# Single edits to a minibinder against a DUF309 domain-containing protein

Target, a DUF309 domain-containing protein from Verrucomicrobiota: MTLETFKQSVASDPEPPEELSDLQRALWCARRDRWHEAHDLVQDDSSSIASWVHALLHLIEGDVGNAGYWYHRAGRPSSTRSEIDQEWERIAGEVFAIG

Starting minibinder, 91 residues: MTEEERYERAKKEFEDGQYRVVRVPKRIETFKRALAEAQAELARVGGPDPELEKDIARLQTAIPLMEIDLVNAKAELVELRARYEIEAAAQ

In silico complex, binder last:
């Protein structure tokens, strides 16, 4: 699945495609207001890219201090709540670039 | 948005806010325990441990910011309750 097809799925599909990786599914759920499902997919993943998704999730729910911890683990600059859509795009671009 | 949709959204947001006010203190305690454990481990190592020192610094930075998150969550809950009560009264 390409990044473009993935974004179409996020915009229009009722459920995430079965072929998505855990990171891709977490991003899909995060944009579709399925926070707990997204969090479950990344909470035990210690990789820097999973930590970045984890940070985004806490930013979405308003826990900025918690998000900062996960941003630091990811090795990424913290974003702001006003930039959540752009941050999602940045993370999705990276996830599909490595995949 | 219909009246029913407004009510359900207001109810969900209020319930999520109630959950957040309960969850954030528990997360703070988890981070405080992690900090204490990391500090004890650094003492046991008896010398520099850059990865452990980074984690200690991250936790020390995060905990006071999470205390602020809690203050903000409590203030937001007041607003969420008010909106829910308005929509509930319309039912």
């Amino acid at each position: 699945m390409t990044l473009e097809t993935f974004k179409q799925s996020v915009a229009s599909d009722p459920e995430p495609p079965e072929e998505l990786s855990d990171l891709q599914r977490a991003l899909w759920c995060a944009r579709r207001d399925r926070w707990h499902e997204a969090h479950d997919l990344v909470q035990d993943d210690s990789s820097s890219i999973a930590s970045w998704v984890h940070a985004l999730l806490h930013l979405i729910e308003g826990d900025v201090g918690n998000a900062g911890y996960w941003y630091h683990r990811a090795g990424r600059p913290s974003s702001t709540r006003s930039e959540i859509d752009q941050e999602w795009e940045r993370i999705a671009g990276e996830v599909f670039a490595i995949g | 948005m219909t009246e029913e949709e407004r009510y359900e959204r207001a109810k969900k947001e209020f319930e999520d806010g109630q959950y957040r006010v309960v969850r954030v203190p528990k997360r703070i305690e988890t981070f405080k325990r992690a900090l204490a454990e990391a500090q004890a481990e650094l003492a046991r190592v008896g010398g520099p441990d850059p990865e452990l020192e980074k984690d200690i610094a991250r936790l020390q930075t995060a905990i006071p910011l999470m205390e602020i998150d809690l203050v903000n969550a409590k203030a937001e809950l007041v607003e969420l309750r008010a909106r829910y009560e308005i929509e509930a009264a319309a039912q």

The site centres on a target loop, G62 and D63, flanked by E61 on one side and V64, G65 and N66 on the other. This stretch combines acidic side chains with glycines that leave the backbone exposed. Target Y69, H72 and R73 follow along a helix, and target D33, W35 and H36 form a neighbouring patch. All structures and binding outcomes here come from computation, not measurement.

In the starting binder, helix 1 presents R20 and R23 to the acidic stretch and F31 to target Y69. Helix 2 places D55, R58 and L59 around that same tyrosine, with M66 and D69 near target G65. Each round makes one edit to the parent, the best design so far.

## Round 1: R23H

It seems that R23H, placed in the parent, is highly unfavorable to predicted binding. Binder R23, on helix 1, forms salt bridges with target E61 and D63, whereas the histidine variant cannot be placed reliably on the target. Histidine is shorter and mostly neutral, so it probably lacks both the reach and the charge to pair with these acids. R23 stays.

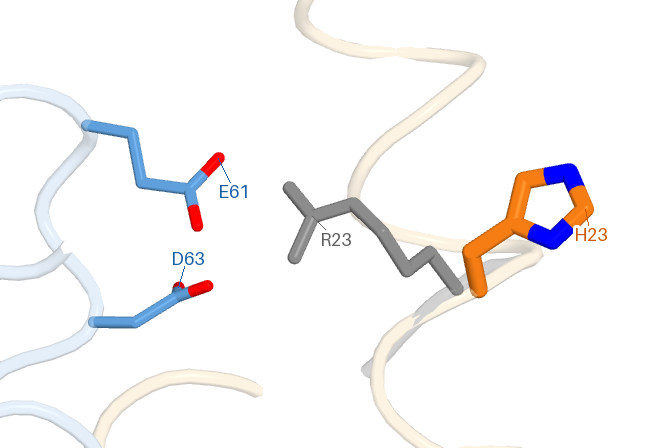
R23H laid onto the parent's pose near target E61 and D63, with the old side chain gray, the new one orange and target residues blue. Only one of the repeated predictions is pictured each time, with dashes for its possible hydrogen bonds; some don't hold up in repeat predictions, and the text doesn't count them.

## Round 2: R58W

The modelled interaction between the target and the R58W variant suffers badly. Binder R58, on helix 2, lies against target Y69, H72 and R73, with its positive charge close to that of R73. Tryptophan removes this like-charge pairing, yet no dependable complex emerges. Its broad, rigid ring may be too bulky for the space beside the target helix.

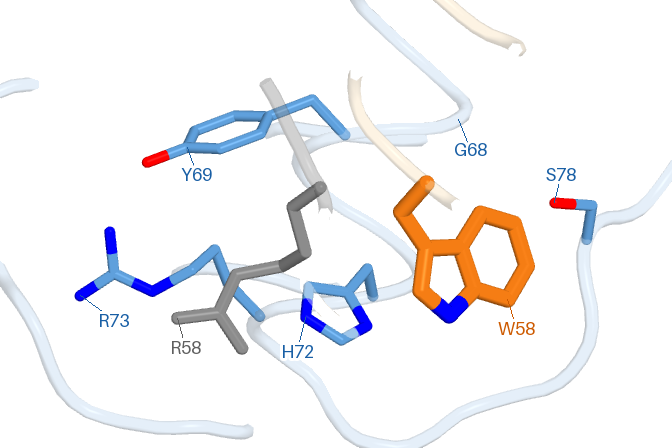
R58W with target G68, Y69, H72, R73 and S78.

## Round 3: R20H

With R20H, the binder's predicted hold on the target loosens sharply. In the parent, R20 reaches from helix 1 to hydrogen-bond with the backbone of target E61 and G62, and rests on G62. The variant has no well-defined binding position. Arginine is a good donor to exposed backbone carbonyls, and histidine may be too short to stand in for it.

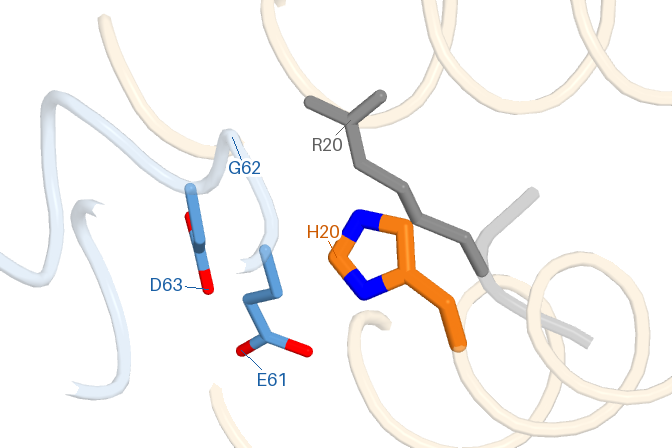
R20H with target E61, G62 and D63.

## Round 4: Y19L

In the Y19L variant, the computed bond with the target is much weaker than in the parent. Binder Y19, on helix 1, only grazes target H36, but with leucine the arrangement of the complex becomes uncertain. So light a contact does not explain so large a loss. The starting design remains the parent.

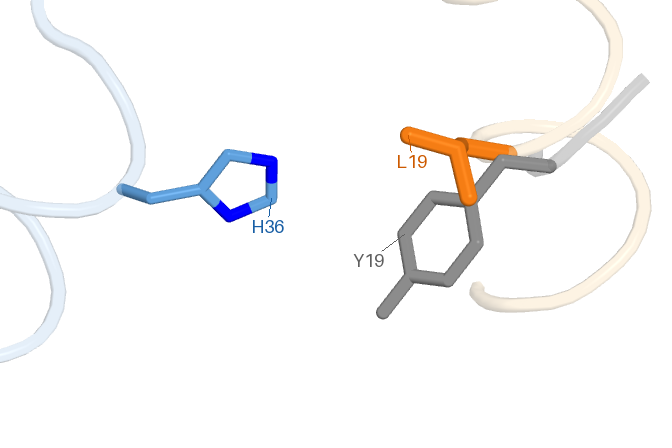
Y19L laid onto the parent's pose beside target H36.

## Round 5: D69F

Placed in the parent, D69F appears favorable to predicted binding. Binder D69, on helix 2, touches target D63 and V64 and hydrogen-bonds to the backbone of V64 and G65, but it holds a negative charge next to target D63. Phenylalanine instead lies across target E61, G62 and D63. The gain plausibly comes from relieving repulsion and covering the exposed loop with a flat, nonpolar ring.

Other contacts shift too. Binder K12 now meets target D33 and hydrogen-bonds to its backbone, while binder D16 brings a like charge near that aspartate. Binder R20 loses its hydrogen bond to target E61, and binder D55 and R58 let go of target Y69. D69F is carried forward.

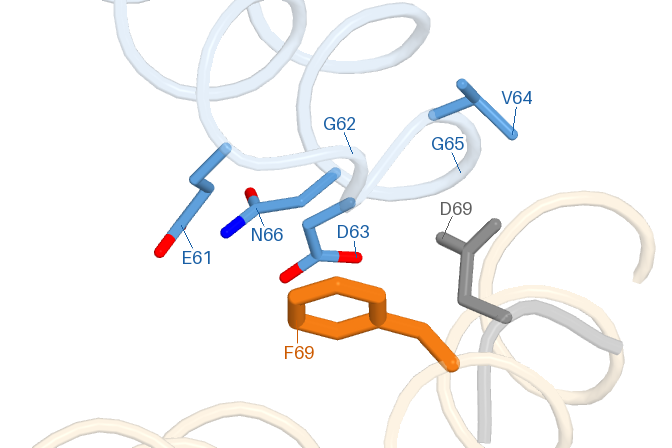
D69F with the target stretch from E61 to N66.

## Round 6: E67K

The predicted interaction with the target is essentially unaffected by E67K. Neither glutamate nor lysine at this helix 2 position keeps a steady contact with the target, which probably explains why a charge reversal is tolerated. A hydrogen bond from binder R58 to target H72 disappears at no evident cost. The edit is not kept.

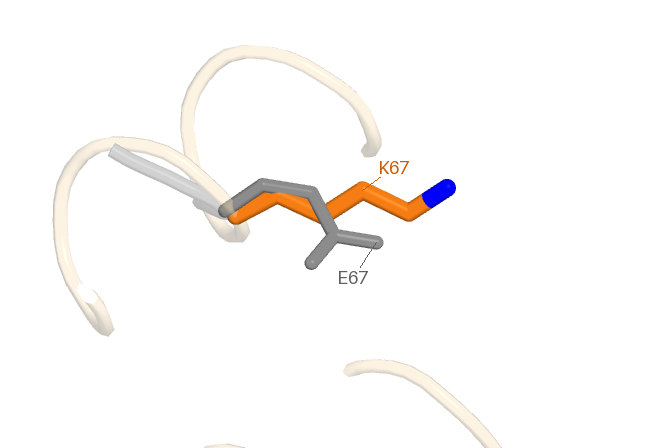
E67K, with no target residue close enough to draw.

## Round 7: M66Y

With M66Y, the modelled grip on the target loosens greatly. Binder M66, on helix 2, sits against target N66 in the parent, and the tyrosine variant yields no trustworthy placement. Methionine is slender and can bend to follow a surface, while a rigid phenol ring may crowd the target here.

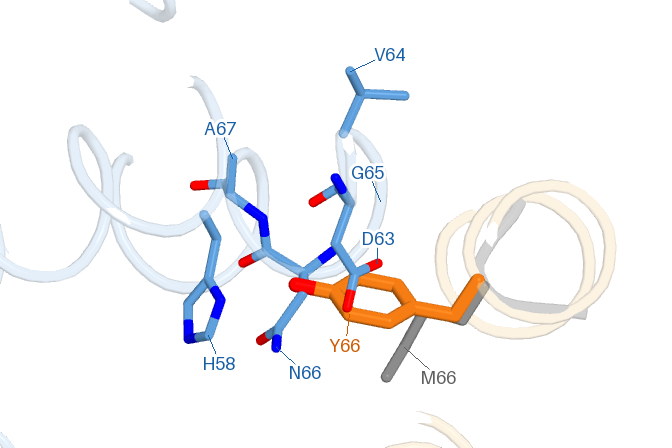
M66Y laid onto the parent's pose, with target H58 and D63 through A67.

## Round 8: R20E

The R20E variant is expected to bind far more weakly than the parent. In this parent, binder R20 only brushes target E61, yet glutamate leaves the binding position unresolved. The small contact lost seems insufficient to account for this. Charge acts over a distance, however, and another acid facing target E61 and D63 is likely to be repelled.

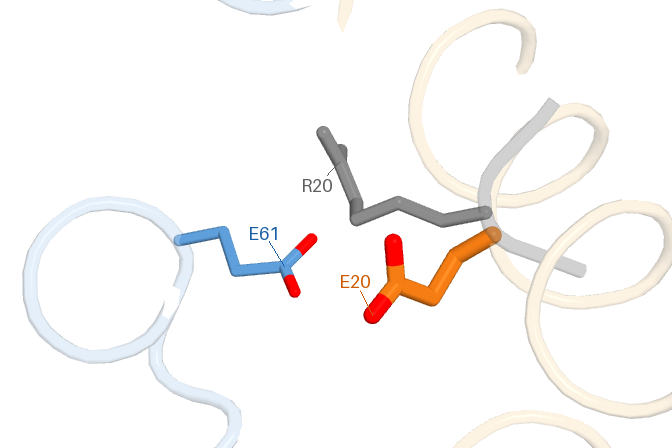
R20E beside target E61.

## Round 9: K54G

It seems that K54G, added to the parent, favors computed binding. Position 54 is on helix 2, and neither lysine nor glycine has a lasting contact with the target. The contacts do not explain the improvement, and since glycine usually destabilizes a helix, it makes a poor basis for a general rule. The parent now carries K54G and D69F.

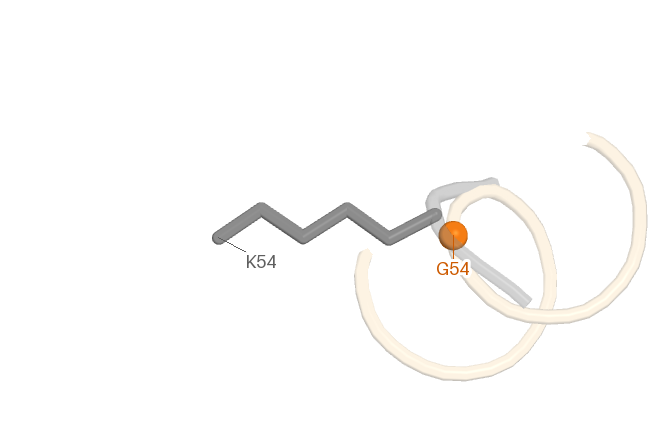
K54G, with no target residue near enough to show.

## Round 10: F69N

The computed interaction between the target and the F69N variant suffers heavily. Binder F69 spans target E61, G62 and D63, while asparagine reaches only D63. Asparagine is neutral, so the result suggests that avoiding a negative charge is not enough at this position. The surface covered by the ring seems to matter as well.

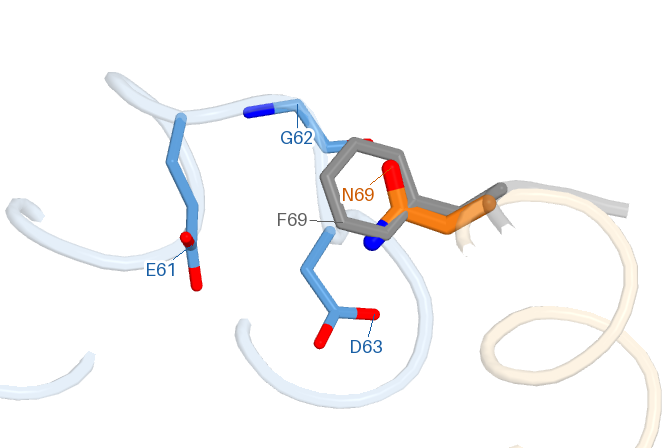
F69N with target E61, G62 and D63.

## Round 11: L65E

With L65E, the binder's expected hold on the target loosens. Leucine and glutamate at this helix 2 position both rest on target G65, and the variant adds a contact between binder R27 and target H58. Since the local contact survives, the likely problem is its chemistry: a carboxylate is costly to shield from water and adds negative charge near an acidic loop. L65 stays.

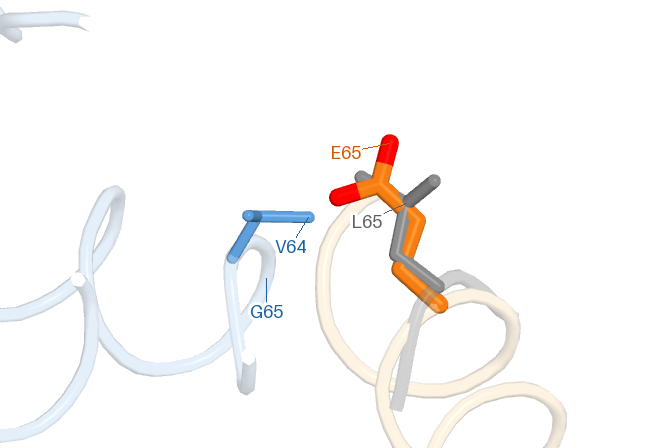
L65E with target V64 and G65.

## Round 12: R20G

In the R20G variant, predicted binding is far weaker than in the parent. The glancing contact of binder R20 with target E61 disappears, and binder R27 again settles against target H58. These changes do not account for the size of the drop. Histidine, glutamate and glycine all fare poorly here, which suggests that a long, positive side chain near the acidic stretch contributes more than its direct contacts show.

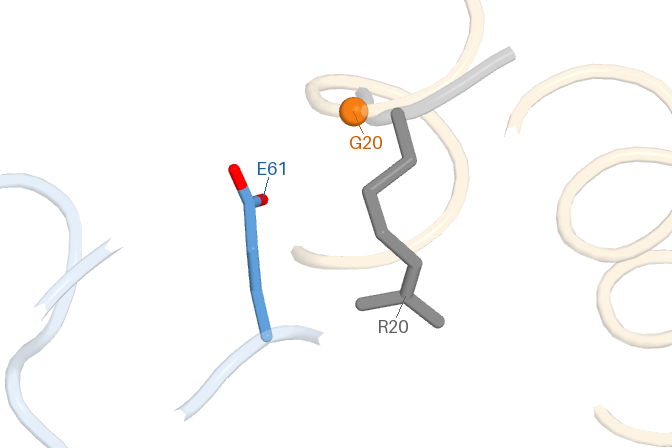
R20G beside target E61.

## Round 13: F69H

F69H, placed in the parent, appears strongly unfavorable to modelled binding. Histidine keeps the contacts with target G62 and D63 and adds a hydrogen bond to the G62 backbone, but it loses phenylalanine's contact with target E61. A ring alone does not seem to suffice. Imidazole is smaller and more polar, and its hydrogen bond may not repay the cost of leaving water.

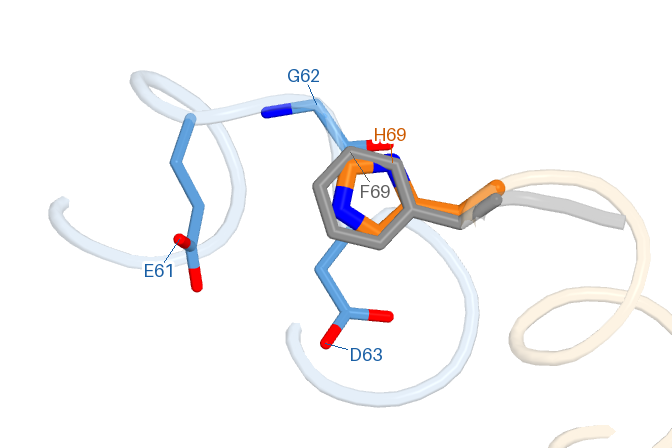
F69H with target E61, G62 and D63.

## Round 14: R58A

The predicted interaction between the target and the R58A variant benefits. In the parent, binder R58 leans on target H72 and hydrogen-bonds to it. Alanine still touches H72, and binder D55 now supplies a hydrogen bond to that histidine. On helix 1, Y19 gains a contact with target W35, while K12 loses its packing against target D33.

Taken with the tryptophan result in round 2, this suggests that a small side chain lets helix 2 sit more comfortably. Removing a positive charge from the vicinity of target R73 may also help. R58A joins K54G and D69F in the parent.

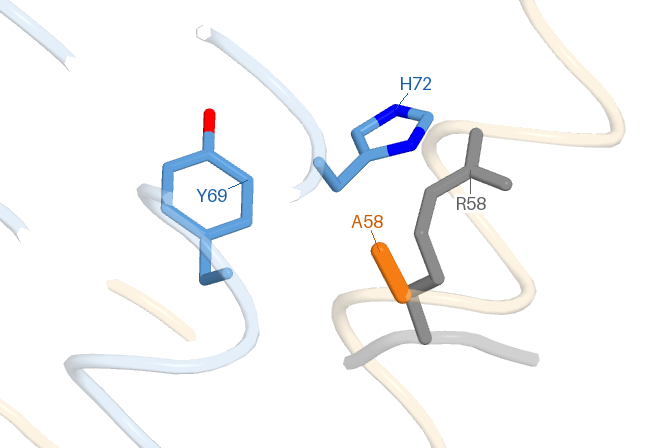
R58A with target Y69 and H72.

## Round 15: F69N

With F69N, now made in the parent carrying A58, the computed hold on the target loosens. Phenylalanine covers target G62 and D63, whereas asparagine touches and hydrogen-bonds to D63 alone. The loss is milder than in round 10 but points the same way: a polar contact apparently does not replace the broad face of the ring.

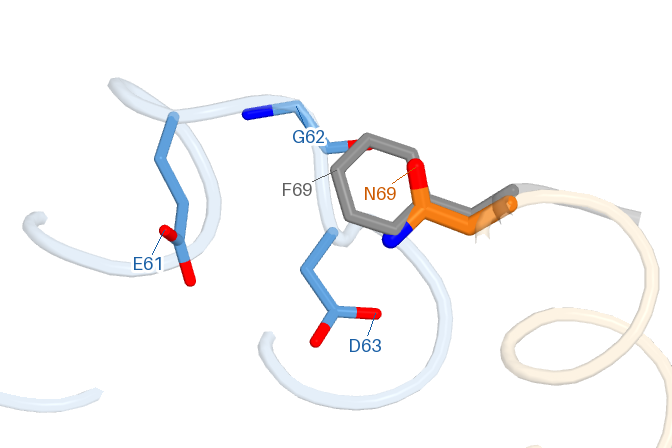
F69N beside target E61, G62 and D63.

## Round 16: F69D

In the F69D variant, the modelled bond with the target is much weaker than in the parent. Restoring aspartate brings back its hydrogen bonds to the backbone of target V64 and G65, along with the like charge beside target D63. Binder R20 recovers its original contacts with target E61 and G62, but binder Y19 parts from target W35 and binder A62 from target G65.

The variant gains hydrogen bonds and still ranks far lower. Repulsion and lost packing probably outweigh them, in agreement with round 5.

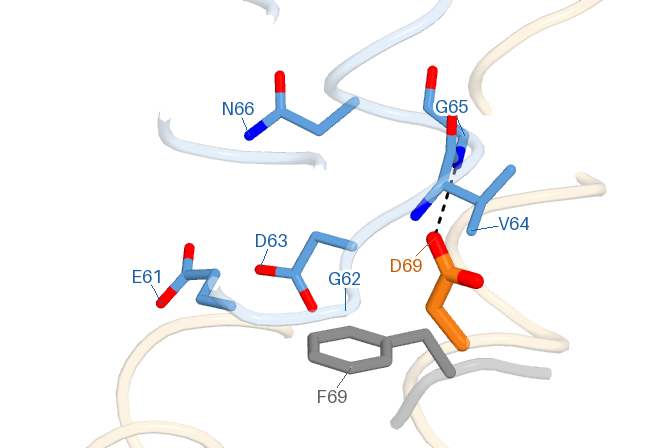
F69D with the target stretch from E61 to N66.

## Round 17: M66K

It seems that M66K is very unfavorable to predicted binding. Methionine lies on target G65 and N66; lysine keeps N66, leaves G65 and forms a salt bridge with target D63. Meanwhile, binder R27 loses its salt bridges to target E61 and D63, and binder R23 pairs with target E61 and touches W35. Lysine may therefore compete for an acid that already has a partner, while giving up nonpolar packing.

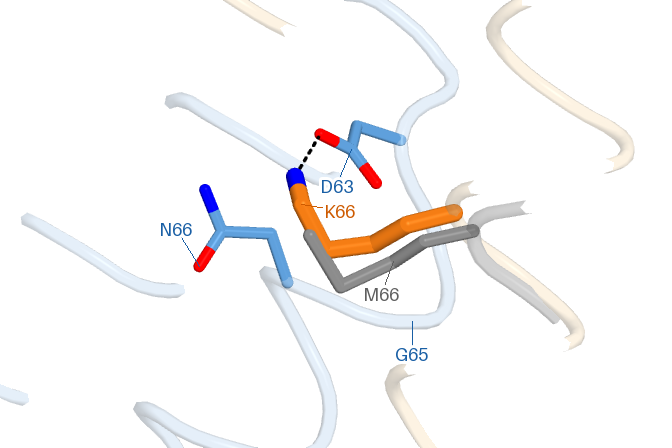
M66K with target D63, G65 and N66.

## Round 18: A62G

The modelled interaction between the target and the A62G variant is about the same as the parent's. Binder A62, on helix 2, sets its methyl group against target G65, which glycine scarcely reaches. That contact appears to contribute little by itself. The parent keeps alanine.

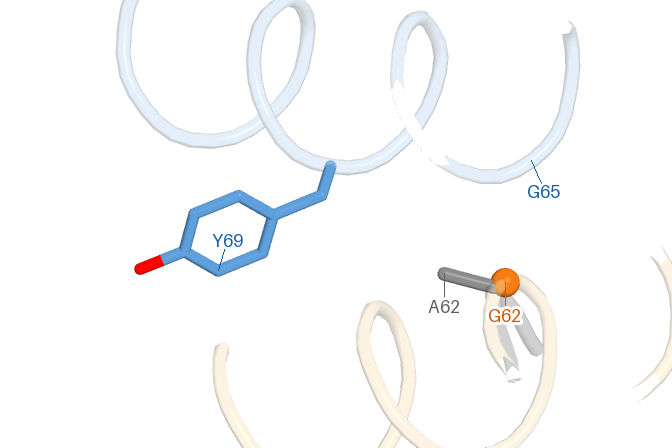
A62G with target G65 and Y69.

## Round 19: M66I

With M66I, the binder's predicted grip loosens. Isoleucine retains methionine's contacts with target G65 and N66 and adds target D63, but binder Y19 no longer meets target W35. Staying nonpolar and similar in size seems to limit the damage relative to tyrosine or lysine. Even so, branching near the backbone may alter how the binder sits. M66 stays.

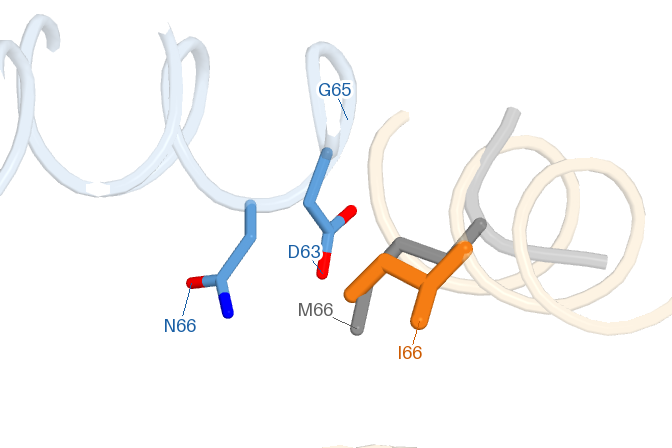
M66I with target D63, G65 and N66.

## The design with K54G, R58A and D69F

The best design overall is the parent established in round 14, whose predicted binding is far better than that of the start and whose interface is modelled with confidence.

Final sequence: MTEEERYERAKKEFEDGQYRVVRVPKRIETFKRALAEAQAELARVGGPDPELEGDIAALQTAIPLMEIFLVNAKAELVELRARYEIEAAAQ

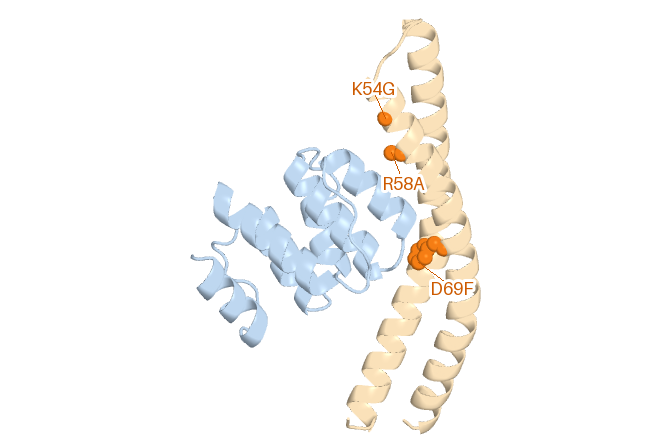
The whole final complex, with the target pale blue, the binder pale orange and the edited residues K54G, R58A and D69F as orange spheres.

## What this target wants from a binder

The predictions favor nonpolar cover over the target's glycine-rich stretch. Binder position 69 does best with phenylalanine across target G62 and D63, ahead of aspartate, asparagine and histidine. Position 66 prefers flexible, unbranched methionine against target G65 and N66, and position 65 prefers leucine to an acid. Facing target H72, position 58 does best small, with binder D55 providing the hydrogen bond. Binder F31 and L59 lie against target Y69, though no edit tests them.

On helix 1, the predictions favor positive charge toward the target's acids. In the final model, binder R27 pairs with target E61 and D63, and binder K12 with target D33, although neither is tested by an edit. Arginine is also preferred at binder positions 20 and 23, even though neither is among the final interface contacts and R23 is tested only in the starting design. Binder Y19, which ends up against target W35 and H36, is favored over leucine.

The predictions argue against acids at binder positions 20, 65 and 69, bulky rings at 58 and 66, and trading the nonpolar packing at 66 or 69 for an extra hydrogen bond or salt bridge.